# Editing a minibinder against a bacterial periplasmic or secreted lipoprotein

The binder covered a patch of β-strands, a short loop and adjoining helical surface on a bacterial periplasmic or secreted lipoprotein, possibly one domain of a larger protein. The strands presented basic and polar side chains, and the helical part included a tryptophan and a leucine.

Target sequence: MPAKASELEKVARKLGFEKVRQKGSHARWQHSDGRSTTIPIHSNAEIGRWLFYQILKQLGITESEFNELR

Starting minibinder, 92 residues: DEYNMSFKEVAKLIEKKFGKKSLKRLYNFVKEIFDLARKGELDDSLFDDPFYDFIFQVEDDNPKISVDTDEIFRLFRSLQRLVLRLVKKAFH

The two are predicted to dock like this:
């Protein structure tokens, strides 16, 4: 199921991540416990499978947890 | 002015300037790009996603260093182009 960058940002915020840096078309998000992830800033772009699963891994959640939070 | 830096030479510079943790991240980045290409899932727009993630990871490991310094930025751009060439040579 495709996800948009804005959905990943919303879930990251719900998990306590904050945007801390931006470089080009991507932003770095960090959690106080040391987790970090990189999310594209174009909110309507569909996130490809590689990046989607990479972000979920970096957020520390499963796809099921993402679908509950999206 | 074109340097024919091998991947090994680039890897040595990354380790020297950013440490072994960043070198491991370089190998992971290259592995992910090759895996995407092997599956037929790599395109020009998706290449930037793993590249920026790699850059941010190096910066996280080295908070005193900015990738935006001209020479460091050129090194990462050369790395990006080198990896893309290797992928295209391997998979057309």
């Amino acid at each position: 199921m495709p996800a948009k960058a804005s959905e990943l940002e919303k879930v990251a915020r719900k998990l306590g991540f904050e945007k801390v840096r931006q470089k080009g078309s991507h932003a770095r998000w960090q959690h106080s416990d040391g987790r970090s992830t990189t999310i594209p800033i174009h909110s309507n772009a569909e996130i490809g499978r590689w990046l989607f699963y990479q972000i979920l891994k970096q957020l520390g959640i499963t796809e099921s947890e993402f679908n509950e939070l999206r | 002015d074109e340097y024919n830096m091998s991947f090994k030479e680039v890897a040595k510079l990354i380790e020297k300037k950013f440490g072994k943790k960043s070198l491991k991240r370089l190998y992971n980045f290259v592995k992910e790009i090759f895996d995407l290409a092997r599956k037929g899932e790599l395109d020009d727009s998706l290449f930037d996603d793993p590249f920026y993630d790699f850059i941010f990871q190096v910066e996280d490991d080295n908070p005193k260093i900015s990738v935006d310094t001209d020479e460091i930025f050129r090194l990462f751009r050369s790395l990006q182009r080198l990896v893309l060439r290797l992928v295209k040579k391997a998979f057309h």

All structures and binding outcomes described here were computed, and none came from experiment. In each round, a script edited the best binder so far, called the incumbent, and the variant was compared with it.

## Round 1: Val10Ile/Gln80Met

Neither Val10, in binder helix 1, nor Gln80, in helix 4, touched the target consistently. The pair gave a predicted gain and was carried forward. The new side chains also lacked steady target contacts. Elsewhere, binder Phe56 reached target Gln22, and binder Asp68 lost its salt bridge to target Lys23. These shifts offered no clear explanation.

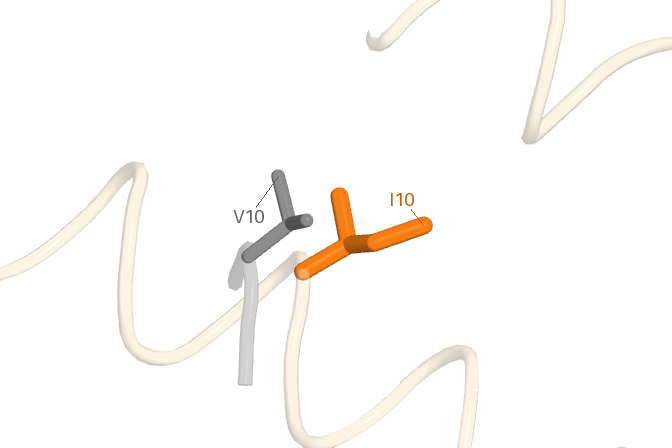
Val10Ile, with no target residue near enough to draw; close-ups show old side chains in gray, new ones in orange and target residues in blue. In every panel, a dashed line is a polar contact in that particular model; the text follows the consensus of the predictions, so the two can differ.

## Round 2: Asp53Asn

Asp53, in binder helix 3, formed a salt bridge with target Arg28 and hydrogen bonds with target Thr38 and Gln58. Predicted binding was weaker with asparagine. The amide hydrogen-bonded to Arg28 and Thr38 but lost Gln58. Because the two side chains are similar in size, the missing negative charge was the likely cause.

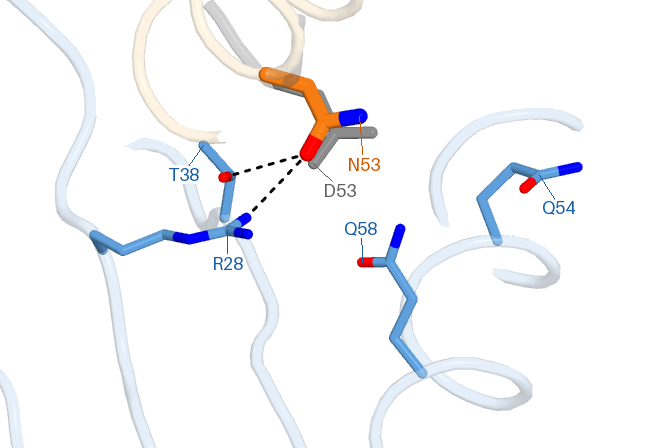
Asp53Asn with target Arg28, Thr38, Gln54 and Gln58.

## Round 3: Asp48Thr/Pro50Arg

In binder helix 3, Asp48 grazed target His26, and Pro50 lay against target Trp50. The variant ranked far worse and could not be placed reliably on the target. A long, positive side chain may have been unwelcome near target Arg49, although the two edits were not separated.

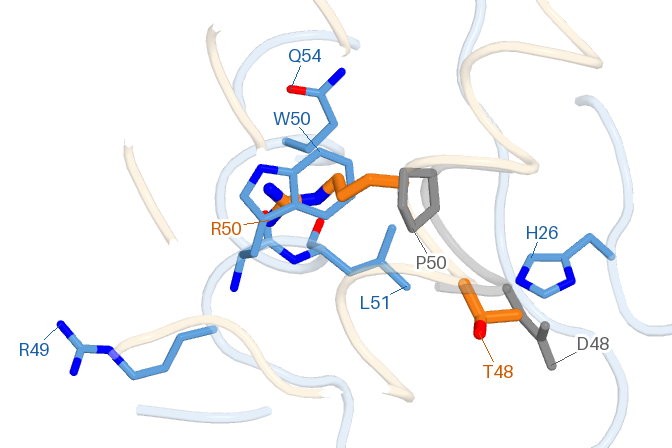
Asp48Thr/Pro50Arg overlaid on the incumbent's pose, with target His26, Arg49, Trp50 and Leu51.

## Round 4: Leu36Phe/Phe56Leu

Leu36, in binder helix 2, touched target Trp50. Phe56, in helix 3, lay across target Arg21, Gln22, Lys23, His26, Ala27, Arg28 and Thr38. The result was a predicted loss. Binder Phe36 added contact with target Arg49, and binder Glu32 and Glu41 formed new salt bridges, but Leu56 no longer reached target Gln22, Lys23 or Ala27. Losing the broad, flat ring plausibly outweighed the additions.

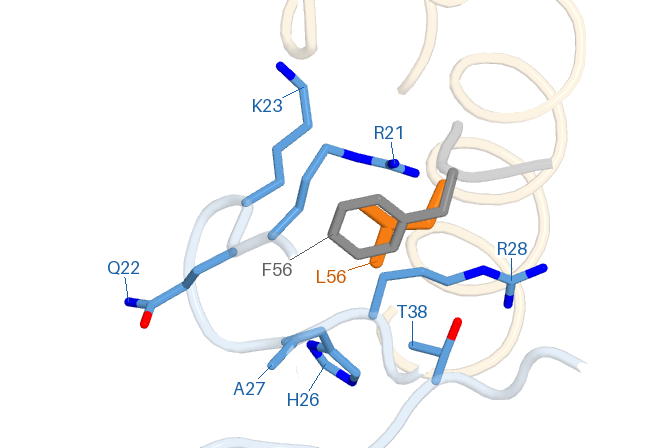
Phe56Leu with target Arg21, Lys23, His26, Arg28 and Thr38.

## Round 5: Glu32Phe/Phe56Tyr

Glu32, in binder helix 2, only brushed target Trp50, while binder Phe56 covered the strands. Predicted binding was much weaker. Phe32 rested on the tryptophan, and Tyr56 kept most of the ring contacts while hydrogen-bonding to the backbone of target Lys23 and His26. Binder Asp60 lost its hydrogen bond to target Gln30. Accommodating the hydroxyl may have disturbed the fit, but the contacts did not account for so large a loss.

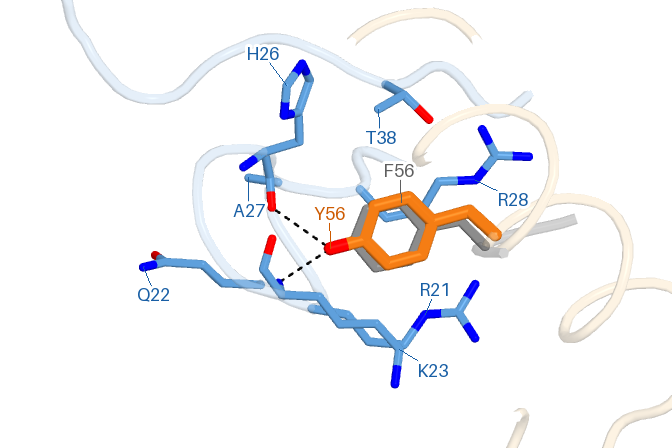
Phe56Tyr with target Arg21, Lys23, His26 and Arg28.

## Round 6: Glu32Gln/Asp60Ser

Binder Glu32 lay at the edge of target Trp50. Asp60, in binder helix 3, formed salt bridges with target Arg21 and Arg28 and a hydrogen bond with target Gln30. A large predicted loss followed, with no dependable model of the complex. Serine cannot pair with two arginines as a carboxylate does, which made it the likelier cause.

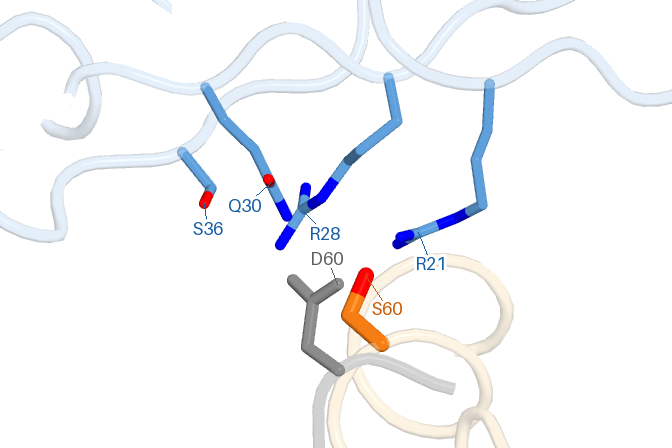
Asp60Ser overlaid on the incumbent's pose, with target Arg21, Arg28, Gln30 and Ser36.

## Round 7: Pro50Val/Asp60Arg

Binder Pro50 contacted target Trp50, and binder Asp60 bridged target Arg21 and Arg28. This combination ranked far worse, and its binding mode was uncertain. Reversing the charge beside two arginines probably replaced attraction with repulsion, which could have masked any effect of the valine.

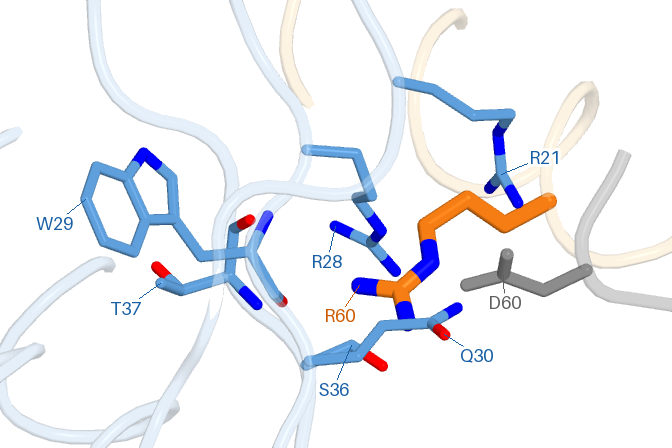
Asp60Arg overlaid on the incumbent's pose, with target Arg21, Arg28 and Gln30.

## Round 8: Ile55Asp/Glu59Asn

In binder helix 3, Ile55 leaned on target Lys23, and Glu59 formed salt bridges with target Arg21 and Lys23. The edits were predicted to be strongly deleterious, leaving no trustworthy interface. Shorter, neutral asparagine could not supply those salt bridges, and the new aspartate apparently did not compensate from its own position.

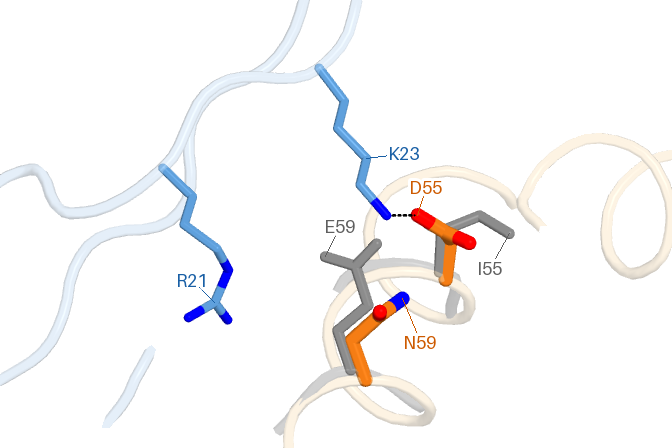
Ile55Asp/Glu59Asn with target Arg21 and Lys23.

## Round 9: Glu32Pro

Binder Glu32 made only marginal contact with target Trp50. The proline variant ranked worse, even though its ring settled against the tryptophan. Proline lacks the backbone hydrogen that helices use for hydrogen bonding, so strain in binder helix 2 was a possible reason.

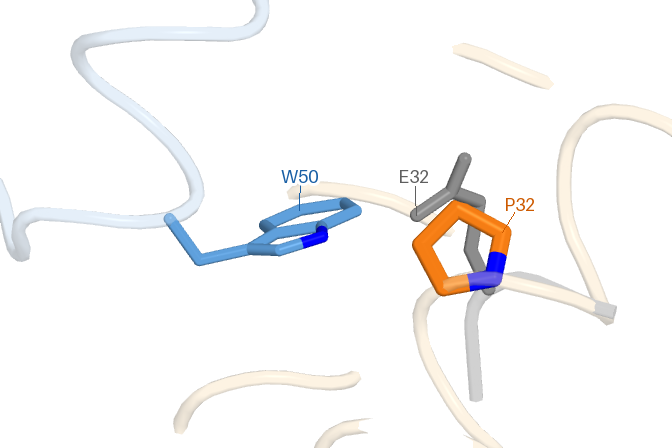
Glu32Pro with target Trp50.

## Round 10: Glu32Tyr/Phe56Leu

Binder Glu32 skimmed target Trp50, and binder Phe56 spanned the strands from target Arg21 to Thr38. Predicted binding was far weaker, and no convincing complex emerged. Leucine again probably covered the strands poorly. The loss exceeded that of round 4, so the accompanying edit seemed to matter too.

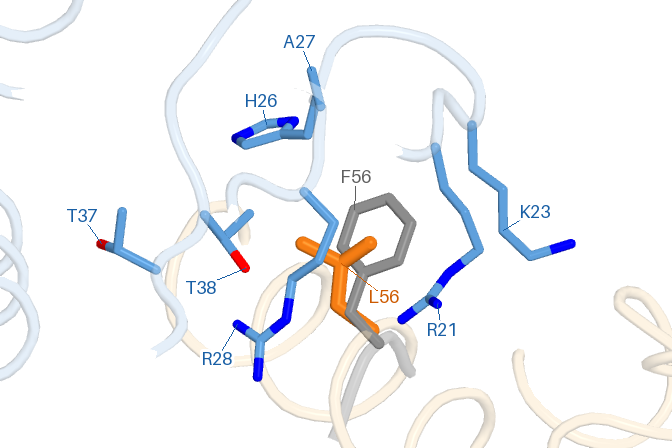
Phe56Leu overlaid on the incumbent's pose, with target Arg21, Lys23, His26 and Arg28.

## Round 11: Asp48Gln/Pro50Val

Binder Asp48 lightly touched target His26, and binder Pro50 sat against target Trp50. Predicted binding was stronger, and this variant became the incumbent. Gln48 grazed target Ser25 and His26, Val50 kept the tryptophan contact, and the backbone of binder Val67 gained a hydrogen bond to target Lys23. Valine may have preserved compact nonpolar contact while easing backbone constraints, though neither edit could be credited alone. Its tolerance here pointed to Asp60Arg as the problem in round 7.

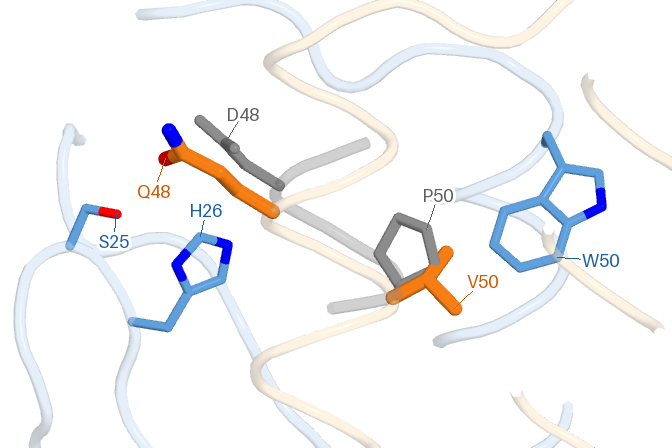
Asp48Gln/Pro50Val with target Ser25, His26 and Trp50.

## Round 12: Phe56Gln/Gln57Met

Binder Phe56 covered the strands and now also made a backbone hydrogen bond to target Arg21. Its neighbor Gln57 just reached target Arg28. The outcome was a large predicted loss, without a well-defined binding mode. Flexible, polar glutamine was probably a poor substitute for the rigid ring.

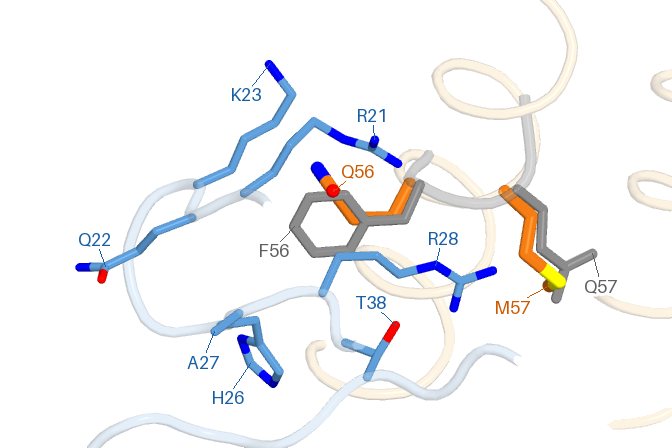
Phe56Gln/Gln57Met overlaid on the incumbent's pose, with target Arg21, Lys23, His26 and Arg28.

## Round 13: Asp49Glu/Glu59Ser

Asp49, in binder helix 3, hydrogen-bonded to target His26 and touched target Leu51. Binder Glu59 paired with target Arg21 and Lys23. The variant ranked far worse, and its placement was unreliable. As in round 8, removing the Glu59 carboxylate was a likely cause, although the longer Glu49 may also have fitted poorly.

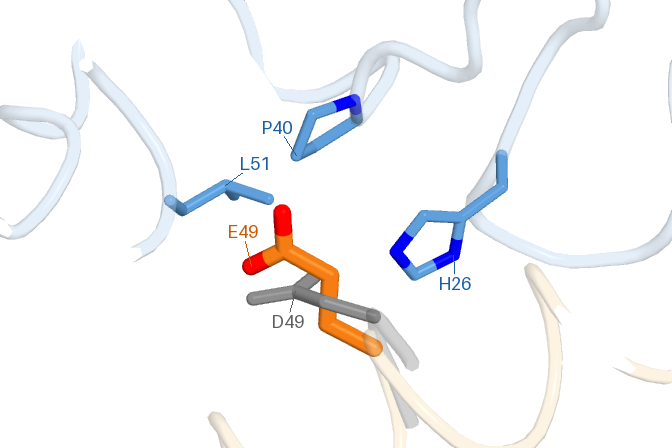
Asp49Glu overlaid on the incumbent's pose, with target His26, Pro40 and Leu51.

## Round 14: Val67Ile

Val67, in the binder loop after helix 3, hydrogen-bonded to target Lys23 through its backbone. Isoleucine was predicted to be beneficial and was retained. The backbone bond persisted, binder Ser66 gained a hydrogen bond to Lys23, and binder Glu59 nestled against that lysine as binder Ile55 drew away. The extra carbon probably acted indirectly, by adjusting the loop around the lysine.

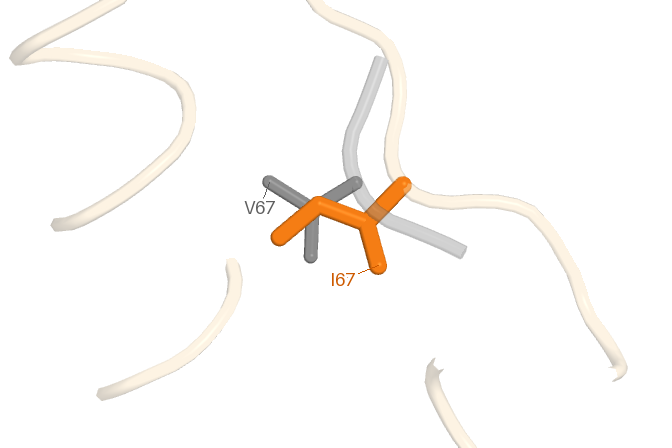
Val67Ile, with no target residue near enough to draw.

## Round 15: Leu46Asp/Asp49Ser

Leu46, in binder helix 3, rested on target Trp50, while binder Asp49 engaged target His26 and Leu51. The pair gave a predicted loss. Ser49 kept both contacts, and binder Gln48 moved against His26, but Asp46 left the tryptophan and only grazed Leu51. Lost nonpolar contact was a plausible reason, though removing the charge at binder position 49 may have contributed.

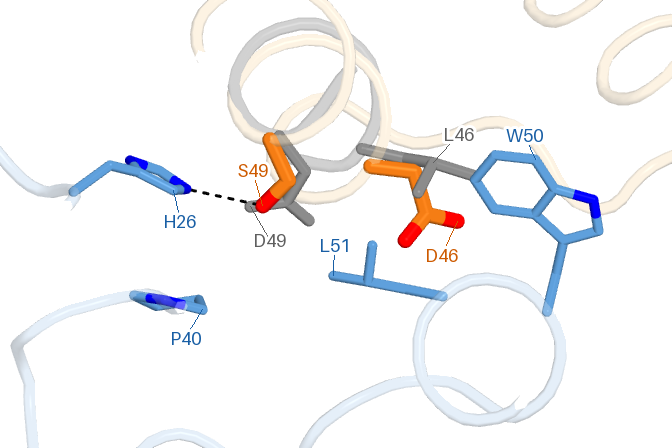
Leu46Asp/Asp49Ser with target His26, Pro40, Trp50 and Leu51.

## Round 16: Ile55Arg/Asp60Gly

Binder Ile55 now had little contact with target Lys23, whereas binder Asp60 still engaged target Arg21, Arg28 and Gln30. Predicted binding was much weaker, and no reliable complex was obtained. The edits removed an acid, added positive charge near a basic patch and put a flexible glycine into a helix, any of which could have been costly.

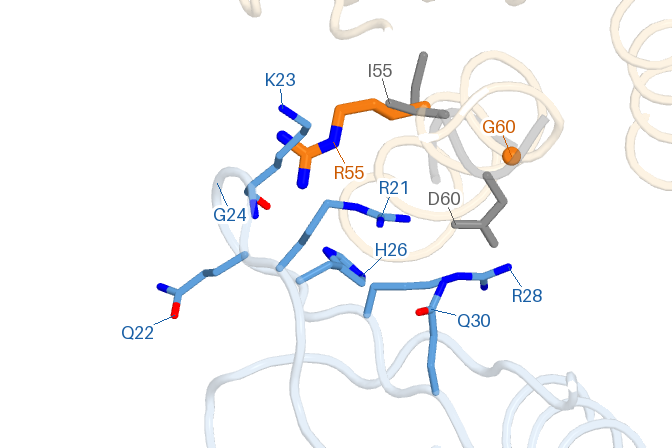
Ile55Arg/Asp60Gly overlaid on the incumbent's pose, with target Arg21, Lys23, Arg28 and Gln30.

## Round 17: Leu46Glu/Phe56Ile

Binder Leu46 contacted target Trp50, and binder Phe56 lay across the strands. These edits were predicted to be strongly deleterious, and the binder's position became uncertain. An acid beside the tryptophan and a smaller, branched side chain on the strands probably reduced nonpolar contact in both places.

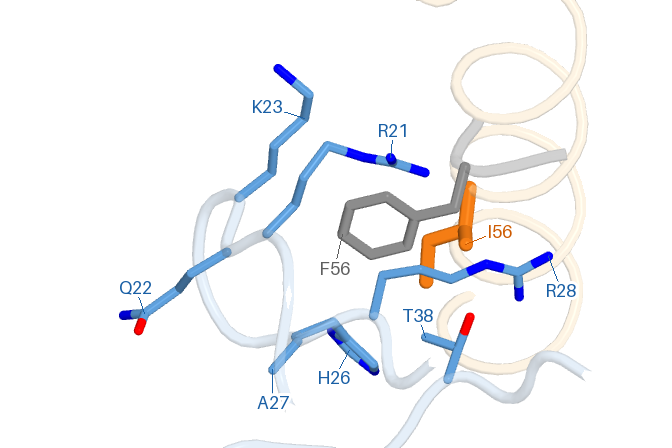
Phe56Ile overlaid on the incumbent's pose, with target Arg21, Lys23, His26 and Arg28.

## Val10Ile/Asp48Gln/Pro50Val/Val67Ile/Gln80Met combined

The best design overall came from round 14 and carried these five edits. It ranked far better than the starting binder, and its interface was predicted with confidence.

Final sequence: DEYNMSFKEIAKLIEKKFGKKSLKRLYNFVKEIFDLARKGELDDSLFQDVFYDFIFQVEDDNPKISIDTDEIFRLFRSLMRLVLRLVKKAFH

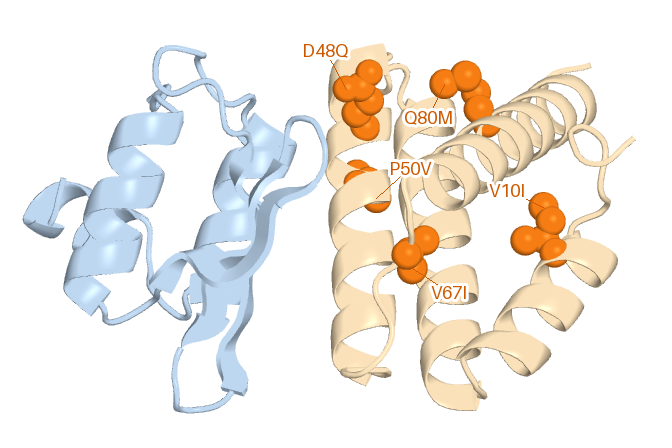
The final complex, with the target in pale blue, the binder in pale orange and side chains that differ from the start as orange spheres.

## What the predictions favored

Binder helix 3 carried most of the interface. The predictions favored phenylalanine at position 56, lying across the target's strands, with acids around it: Asp53 for target Arg28, Glu59 for target Arg21 and Lys23, and Asp60 for both arginines. Every variant that replaced one of these four binder residues ranked worse, although only Asp53 was edited alone.

Around target Trp50, the preferred design offered nonpolar Leu36, Leu46 and Val50, and kept Glu32 at the edge. Binder Asp49 hydrogen-bonded to target His26, and binder Tyr52 lay against target His26 and Lys23. Binder Ser66 and the backbone of Ile67 held that lysine, with isoleucine favored over valine in the loop.

The predictions argued against removing the three central acids, adding arginine near the target's basic residues, placing acids at binder position 46, or putting proline or aromatic rings at position 32. Most of these cautions rested on paired edits. Added contacts did not ensure a predicted gain, and the retained edits all left the binder's central phenylalanine and its surrounding acids in place.